Recognition of Csm2 by a helical minibinder

The target is Csm2, a type III-A CRISPR-associated protein from Fusobacterium. Its binding site is mostly helical, mixing nonpolar and charged side chains, and also takes in the loop at the amino terminus.

Target sequence: MFNNKGFDNRSRGNSRGYDNPEPVVFEFSKLGFLDNKGNLREELMTTEAENIAKSFERVSTAQLRAFFNEVKALKNRLENNDNNEHFERIYPFILMIKSKVQYRIAKDKKLEPLKNFLYAGIEEIQKQNKVGKGKEAFENFAIFFETIVGYAYKG

Starting binder, 90 residues: QYSLEVMRELLEALYKYAKKNGDEDSALIFAAMIEIVEAMMKGEKSEISFFYGEDELADMIKFMVKNVEENNIDDEELAKKFKELLEKLQ

Computed backbone of the complex, before any changes:
Amino acid sequence: MFNNKGFDNRSRGNSRGYDNPEPVVFEFSKLGFLDNKGNLREELMTTEAENIAKSFERVSTAQLRAFFNEVKALKNRLENNDNNEHFERIYPFILMIKSKVQYRIAKDKKLEPLKNFLYAGIEEIQKQNKVGKGKEAFENFAIFFETIVGYAYKG
Amino acid sequence: QYSLEVMRELLEALYKYAKKNGDEDSALIFAAMIEIVEAMMKGEKSEISFFYGEDELADMIKFMVKNVEENNIDDEELAKKFKELLEKLQ
Repeated sequence: MFNNKGFDNRSRGNSRGYDNPEPVVFEFSKLGFLDNKGNLREELMTTEAENIAKSFERVSTAQLRAFFNEVKALKNRLENNDNNEHFERIYPFILMIKSKVQYRIAKDKKLEPLKNFLYAGIEEIQKQNKVGKGKEAFENFAIFFETIVGYAYKG
Repeated sequence: QYSLEVMRELLEALYKYAKKNGDEDSALIFAAMIEIVEAMMKGEKSEISFFYGEDELADMIKFMVKNVEENNIDDEELAKKFKELLEKLQ
């Protein structure tokens, strides 16, 4: 049942192709967030971020801001407490963002690029969490998302 | 208040189903949603619950239950429980 990405539902059907384009494969799904030296990859923070920001051109400012603010609030809860127990408390709420954006697409299909990004980013966090690096991955994801939002807003 | 208790019951059932099937990530999501609903029942505010409204949570829960039902539930007791609770959530 959940091997198909849990509660990910494509109720519109695959035969509708254009409204449900697949696959969307981000370079960071292949390369991760970090280079060989443990720094954020240069192309992640430049060309990849800029291209993702362009894909958000039809995503409403209110929706993009709402999801970014939620991610930022979760990051702020990781203040001075670096242990895995604190991250493990936050981790389910990170996963819940996938459920929320999946639900909201039913009412606003223009969110598809944002959903694709959030799914891929959170799946990278899930992958890293399996090897004990989920907290660092989430922190890097949040910086990456902030950079994308910066490109999206001309600011 | 009544709908919040029904929402919690639905989420507890979803949680048990996810655990039974070894879907730990879905179980974590359902536990997080239970935490939000329980905070709402107590009138408490948290930074995380600020991002979720009761109506949106109810709709998300209904969506999740329907997805489970569509994937051929083998557990007749669970299917009956979902049906009863969904009717109460109307």

At the outset, binder helix 2 lies against target Tyr91, Pro92, Phe93, Leu95 and Met96. Helix 3 and the following loop meet the target around Glu70 and Lys100, while helix 4 crosses target Tyr103. All structures and binding outcomes here are computed, not measured. Each variant is made from, and compared with, the best design so far, called the incumbent.

1. Asp25Thr and Ala32Gly give what is predicted to be a better binder than the starting design. Threonine keeps the aspartate's hydrogen bond to target Gln126 but not its packing on Leu95. Glycine only grazes target Pro92 and Phe93, where alanine rested. Reduced packing does not explain the gain, though removing a charge beside a nonpolar patch may help. Both changes are carried forward.

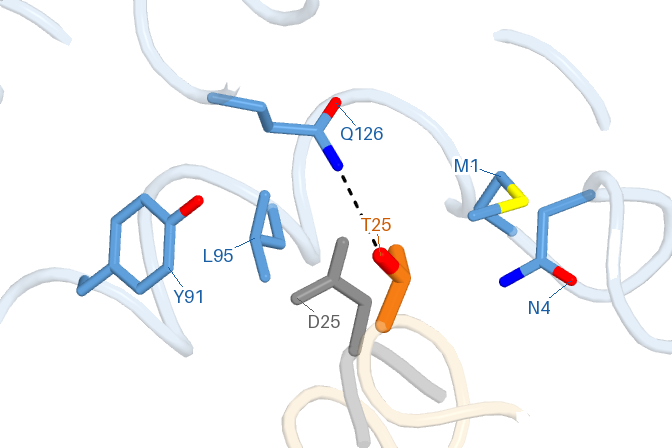
Asp25Thr near target Tyr91, Leu95 and Gln126, with the old side chain gray, the new one orange and target residues blue. Here and below, any dashes link polar atoms that lie close in one sampled model; a bond that most other predictions lack is treated as absent in the text.

2. Met33Phe and Asn67Leu bring a predicted gain in complex formation. Phenylalanine packs against target Met96, as methionine did. Leucine reaches target Met1 and Phe2 from a previously unengaged position on helix 4, and binder Asp23, Ser26 and Ile29 also gain contacts with that terminus. Covering these nonpolar residues is a plausible benefit, although neither change is tested alone. Both join the incumbent.

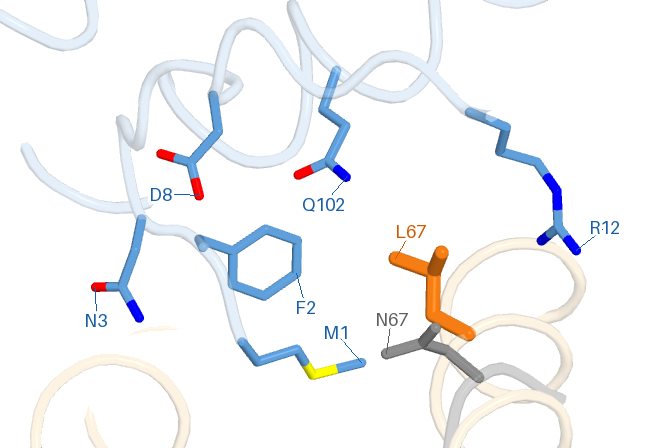
Asn67Leu with target Met1, Phe2 and Gln102.

3. The variant with Tyr2Arg and Phe82Leu is modelled as equivalent to the incumbent. These positions, in binder helices 1 and 5, make no lasting contact with the target before or after, which probably explains the indifference. Neither change is kept.

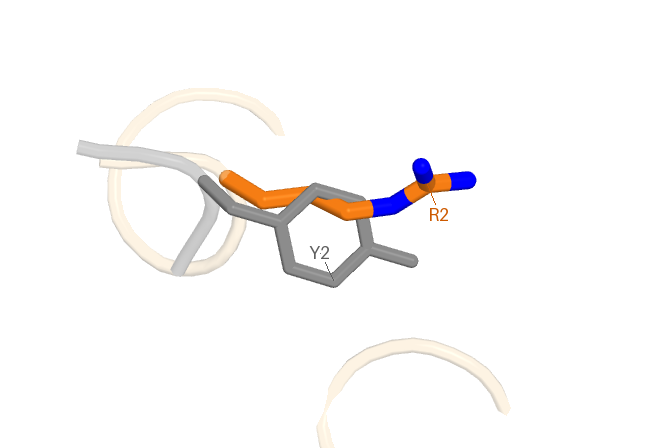
Tyr2Arg, with no target residue near enough to be drawn.

4. On this prediction, Glu47Pro and Met64Asn would make binding much weaker. Position 47, in binder helix 3, only brushes the target with either side chain. Binder Met64 lies against target Phe2, whereas the shorter, polar asparagine scarcely reaches it, and binder Asp23, Ile29 and Leu67 lose contacts nearby. The hold on the target's terminus appears to loosen, and the incumbent stands.

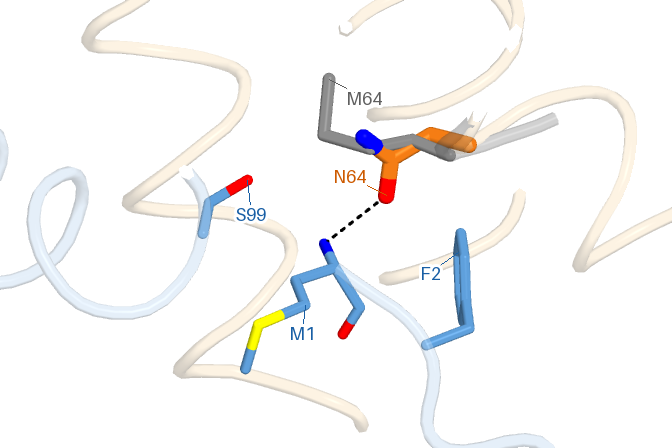
Met64Asn with target Met1, Phe2 and Ser99.

5. Phe51Gln and Tyr52Lys are expected to give a far poorer binder. In the incumbent, Phe51 covers target Asn69, Glu70 and Ala73, while binder Tyr52 hydrogen-bonds to target Glu70 and rests against Met96 and Lys100. The variant cannot be placed reliably, so its contacts are unknown. Exchanging both rings for flexible polar chains probably removes an anchor.

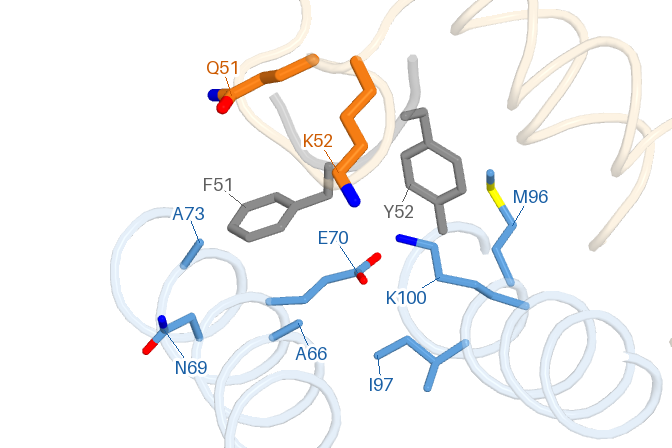
Phe51Gln and Tyr52Lys, laid onto the incumbent's pose, with target Asn69, Glu70, Ala73, Met96 and Lys100.

6. For Tyr17His and Glu47Pro, the computed consequence for complex formation is a loss. Binder position 17 has no stable target partner in either form. Proline now packs against target Arg77 and Phe93, but binder Phe51 leaves target Asn69 and Ala73, and binder Tyr52 loses its hydrogen bond to target Glu70. Proline may reseat helix 3 at the expense of these rings.

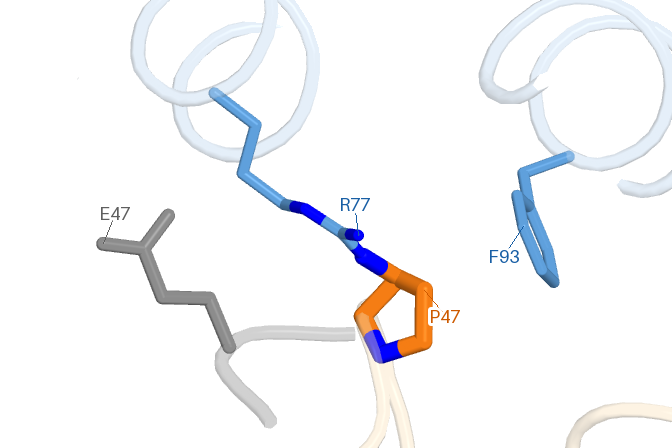
Glu47Pro with target Arg77 and Phe93, the old binder laid onto the new pose.

7. The variant with Asp59Thr and Met64Pro is predicted to be severely compromised. The original residues, both in helix 4, touch target Tyr103 and Phe2 respectively, and no dependable complex emerges for their replacements. Proline lacks the backbone amide hydrogen that a helix needs, so a distorted helix 4 is a reasonable suspicion.

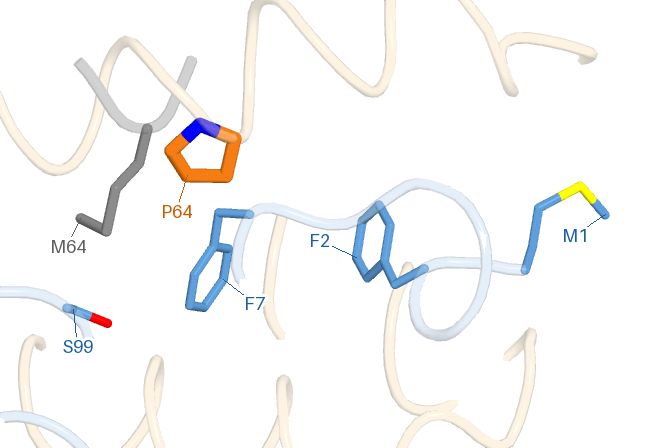
Met64Pro with target Met1, Phe2, Phe7 and Ser99.

8. Glu47Phe and Glu56Ala would, by this calculation, make binding much weaker. Binder Glu47 is marginal to the interface, but Glu56 lies along target Tyr103 and forms a salt bridge with Arg104. Alanine has neither the reach nor the polar group for that role. This may explain the loss, although the variant's position on the target is uncertain.

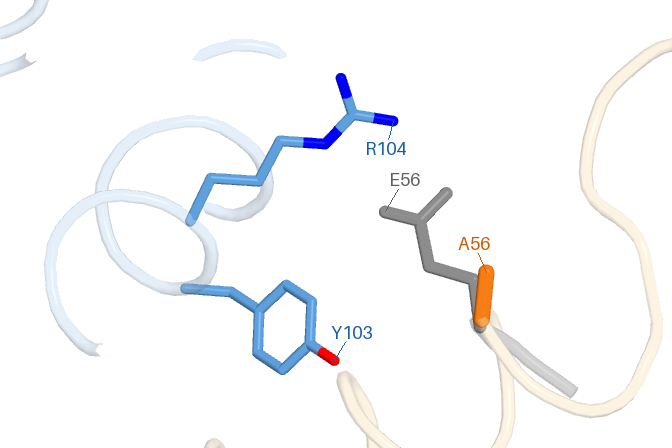
Glu56Ala, laid onto the incumbent's pose, with target Tyr103 and Arg104.

9. Ser46Thr and Asn71Lys leave predicted binding on par with the incumbent. Neither the loop position before helix 3 nor the position late in helix 4 engages the target consistently, with old or new side chains. Binder Ser26 slips off target Met1 at no evident cost. The changes are not retained.

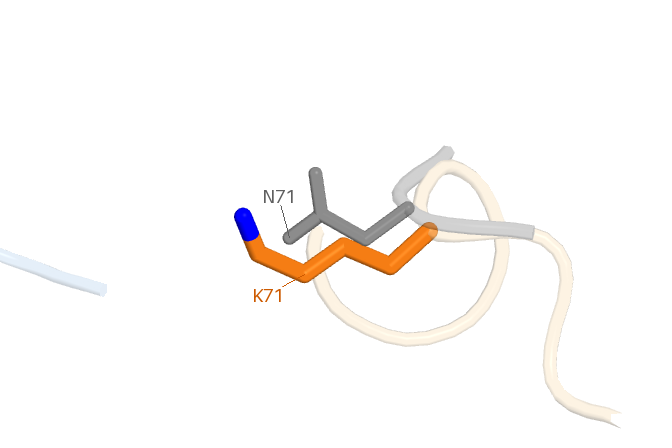
Asn71Lys, with no target residue close enough to show.

10. Glu47Trp and Glu56Gln make essentially no difference to modelled complex formation. Tryptophan spreads over target Leu74, Arg77 and Ile90, while binder Ile48 loses target Leu74. Glutamine replaces the salt bridge to target Arg104 with a hydrogen bond and no longer packs against Tyr103. Gains and losses may cancel, or each may be small. The incumbent stays.

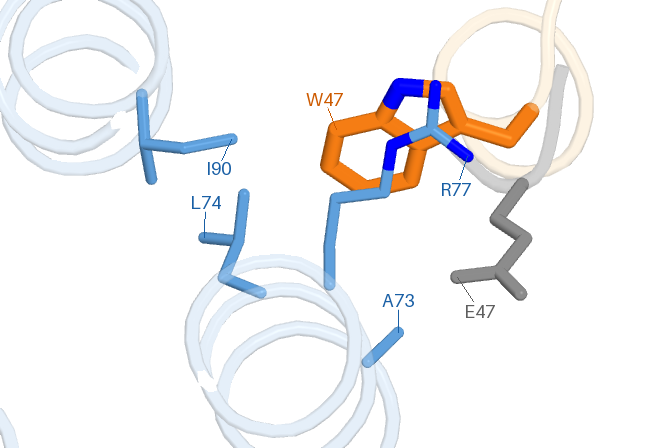
Glu47Trp with target Ala73, Leu74, Arg77 and Ile90.

11. The variant with Phe30Tyr and Ile36Arg behaves in the model as a badly compromised binder. On helix 2 of the incumbent, Phe30 meets target Met1 and Phe2, and Ile36 meets target Phe93 and Met96. No trustworthy arrangement is found for the variant. Both changes bring polar groups to nonpolar contacts, and burying the arginine's charge could be especially costly.

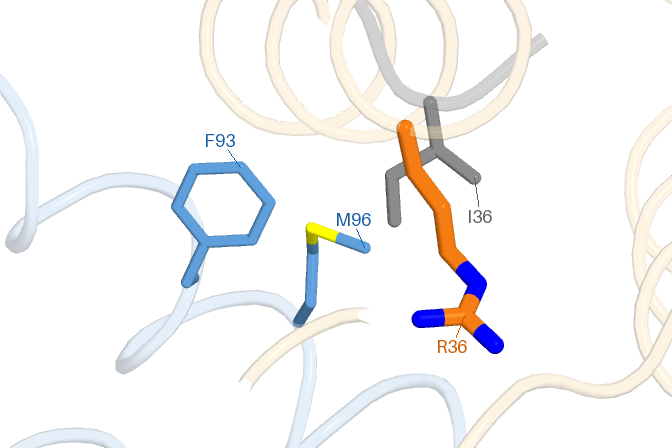
Ile36Arg with target Phe93 and Met96.

12. On this prediction, Ser26Thr and Glu35Val would leave binding about the same. Threonine touches target Met1 as serine did. Valine keeps the packing against target Phe93 but gives up the salt bridge to Arg89, suggesting that this ion pair is dispensable when nonpolar contact remains. Neither helix 2 change is adopted.

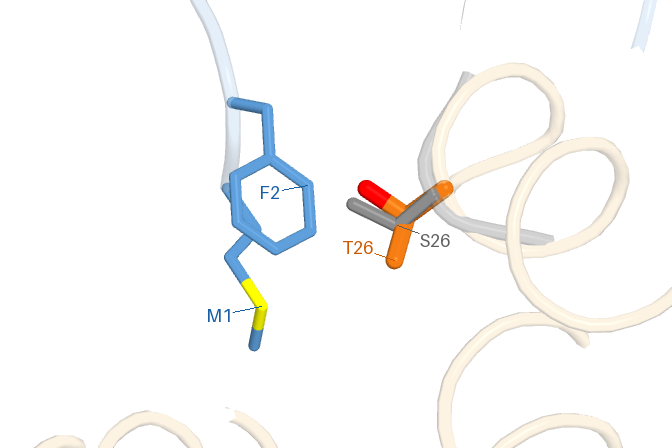
Ser26Thr with target Met1 and Phe2.

13. Asp23Phe and Phe51Leu yield what is computed to be a far poorer binder. Phenylalanine in the loop cannot reproduce the aspartate's hydrogen bond to the backbone of target Met1, and binder Ser26 and Phe30 also part from that residue. Leucine retains target Glu70 and the backbone hydrogen bond to target Lys100, but no longer covers Asn69 or Ala73. Either region could account for the decline.

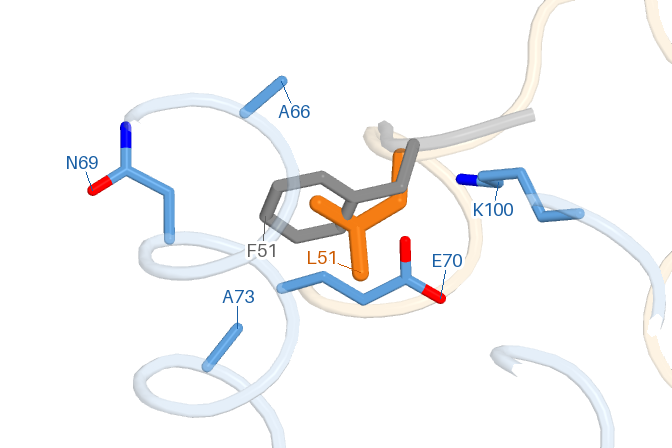
Phe51Leu with target Asn69, Glu70, Ala73 and Lys100.

14. For Ile36Glu and Phe63Arg, the predicted consequence is a large loss in complex formation. Glutamate puts a charge where isoleucine meets target Phe93 and Met96. Arginine replaces a ring resting on target Gln102 and Tyr103, near the positive Arg104 and Lys107. Charge burial and repulsion are plausible causes, but the modelled complex is too uncertain to show either.

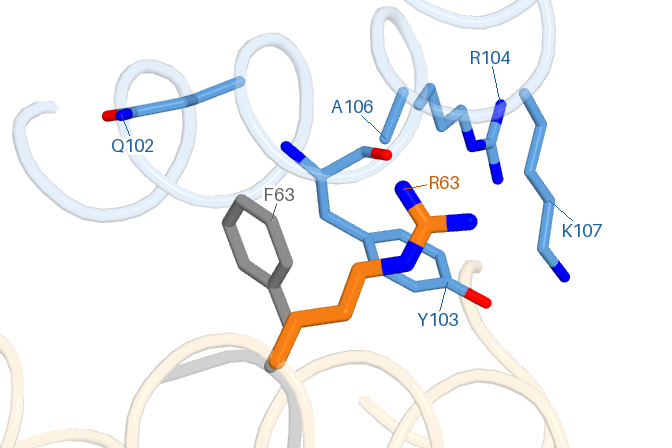
Phe63Arg, laid onto the incumbent's pose, with target Gln102, Tyr103, Arg104 and Lys107.

15. The variant with Glu35Asp and Phe51Gln is modelled as a greatly impaired binder. The shorter aspartate holds neither target Arg89 nor Phe93. Glutamine only skims target Glu70, losing the ring's broad packing and the backbone hydrogen bond to target Lys100. Since variant 12 tolerates losing the salt bridge, these other losses are the likelier cause.

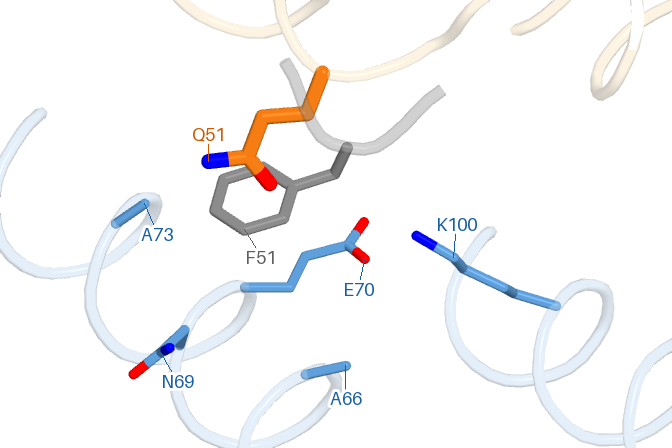
Phe51Gln with target Ala66, Asn69, Glu70, Ala73 and Lys100.

16. Phe33Met and Glu56Asp are predicted to make binding much weaker. The restored methionine still touches target Met96. Aspartate keeps the negative charge but, being one methylene shorter, hardly reaches target Arg104 and leaves Tyr103; contacts with target Met1 and Phe2 also thin. Beside the glutamine tolerated in variant 10, this hints that length matters more than charge at binder position 56, though the reversion may share the blame.

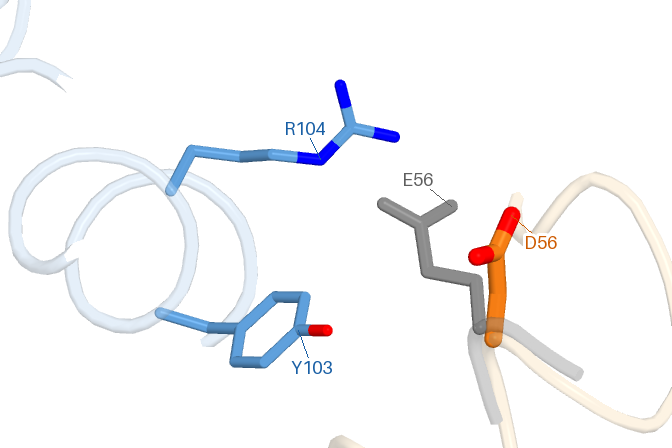
Glu56Asp with target Tyr103 and Arg104.

17. Tyr52Trp and Asp59Tyr are expected to produce a much poorer binder than the incumbent. Tryptophan is bulkier than tyrosine and lacks the hydroxyl suited to bonding with target Glu70, while the new tyrosine adds bulk where aspartate meets target Tyr103. Crowding is possible at either place, but without a reliable bound structure it remains conjecture.

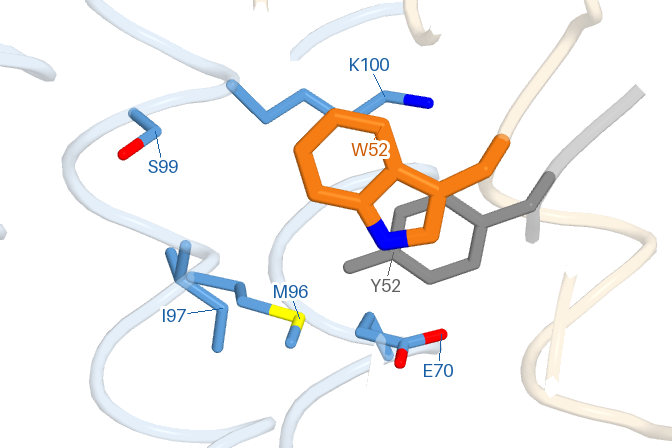
Tyr52Trp with target Glu70, Met96, Ile97 and Lys100.

18. Phe51Trp and Phe63Tyr bring a large computed loss in complex formation. Tryptophan keeps the contacts with target Asn69, Glu70, Ala73 and Lys100, and tyrosine those with target Gln102 and Tyr103. Elsewhere, binder Leu67 loses target Phe2 and binder Ile48 gains target Arg77. These modest shifts do not explain so large a decline.

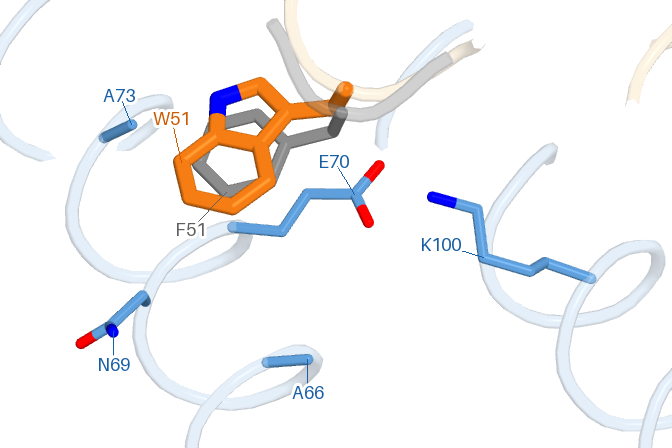
Phe51Trp with target Asn69, Glu70, Ala73 and Lys100.

The best design overall is variant 2, which carries Asp25Thr, Ala32Gly, Met33Phe and Asn67Leu. It is predicted to bind better than the starting design, and its interface is modelled with confidence.

Final binder: QYSLEVMRELLEALYKYAKKNGDETSALIFAGFIEIVEAMMKGEKSEISFFYGEDELADMIKFMVKLVEENNIDDEELAKKFKELLEKLQ

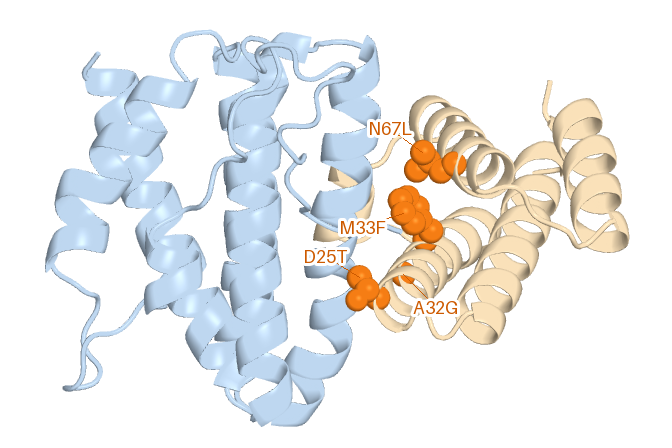
The final complex, with the target pale blue, the binder pale orange and the side chains that differ from the start as orange spheres.

The predictions favor nonpolar cover for the target's nonpolar surfaces. Binder Leu28, Ile29, Phe33 and Ile36 serve the patch from target Tyr91 to Met96, accompanied by a neutral Thr25 and a small Gly32 in the binder. Binder Phe30, Met64 and Leu67 gather around target Met1 and Phe2, where binder Asp23 supplies a hydrogen bond to the backbone. Across the rest of the site, the preferred binder residues are phenylalanine at 51 and 63, tyrosine at 52, and a polar side chain at 56 long enough to reach target Arg104. The salt bridge to target Arg89 appears optional.

The predictions disfavor charge at binder position 36, proline at 47 or 64, a short polar residue at 64, shortening at 56, and replacement of the rings at 51, 52 and 63, even by other aromatics. Because every change is tested with a partner, these preferences for single positions remain inferences.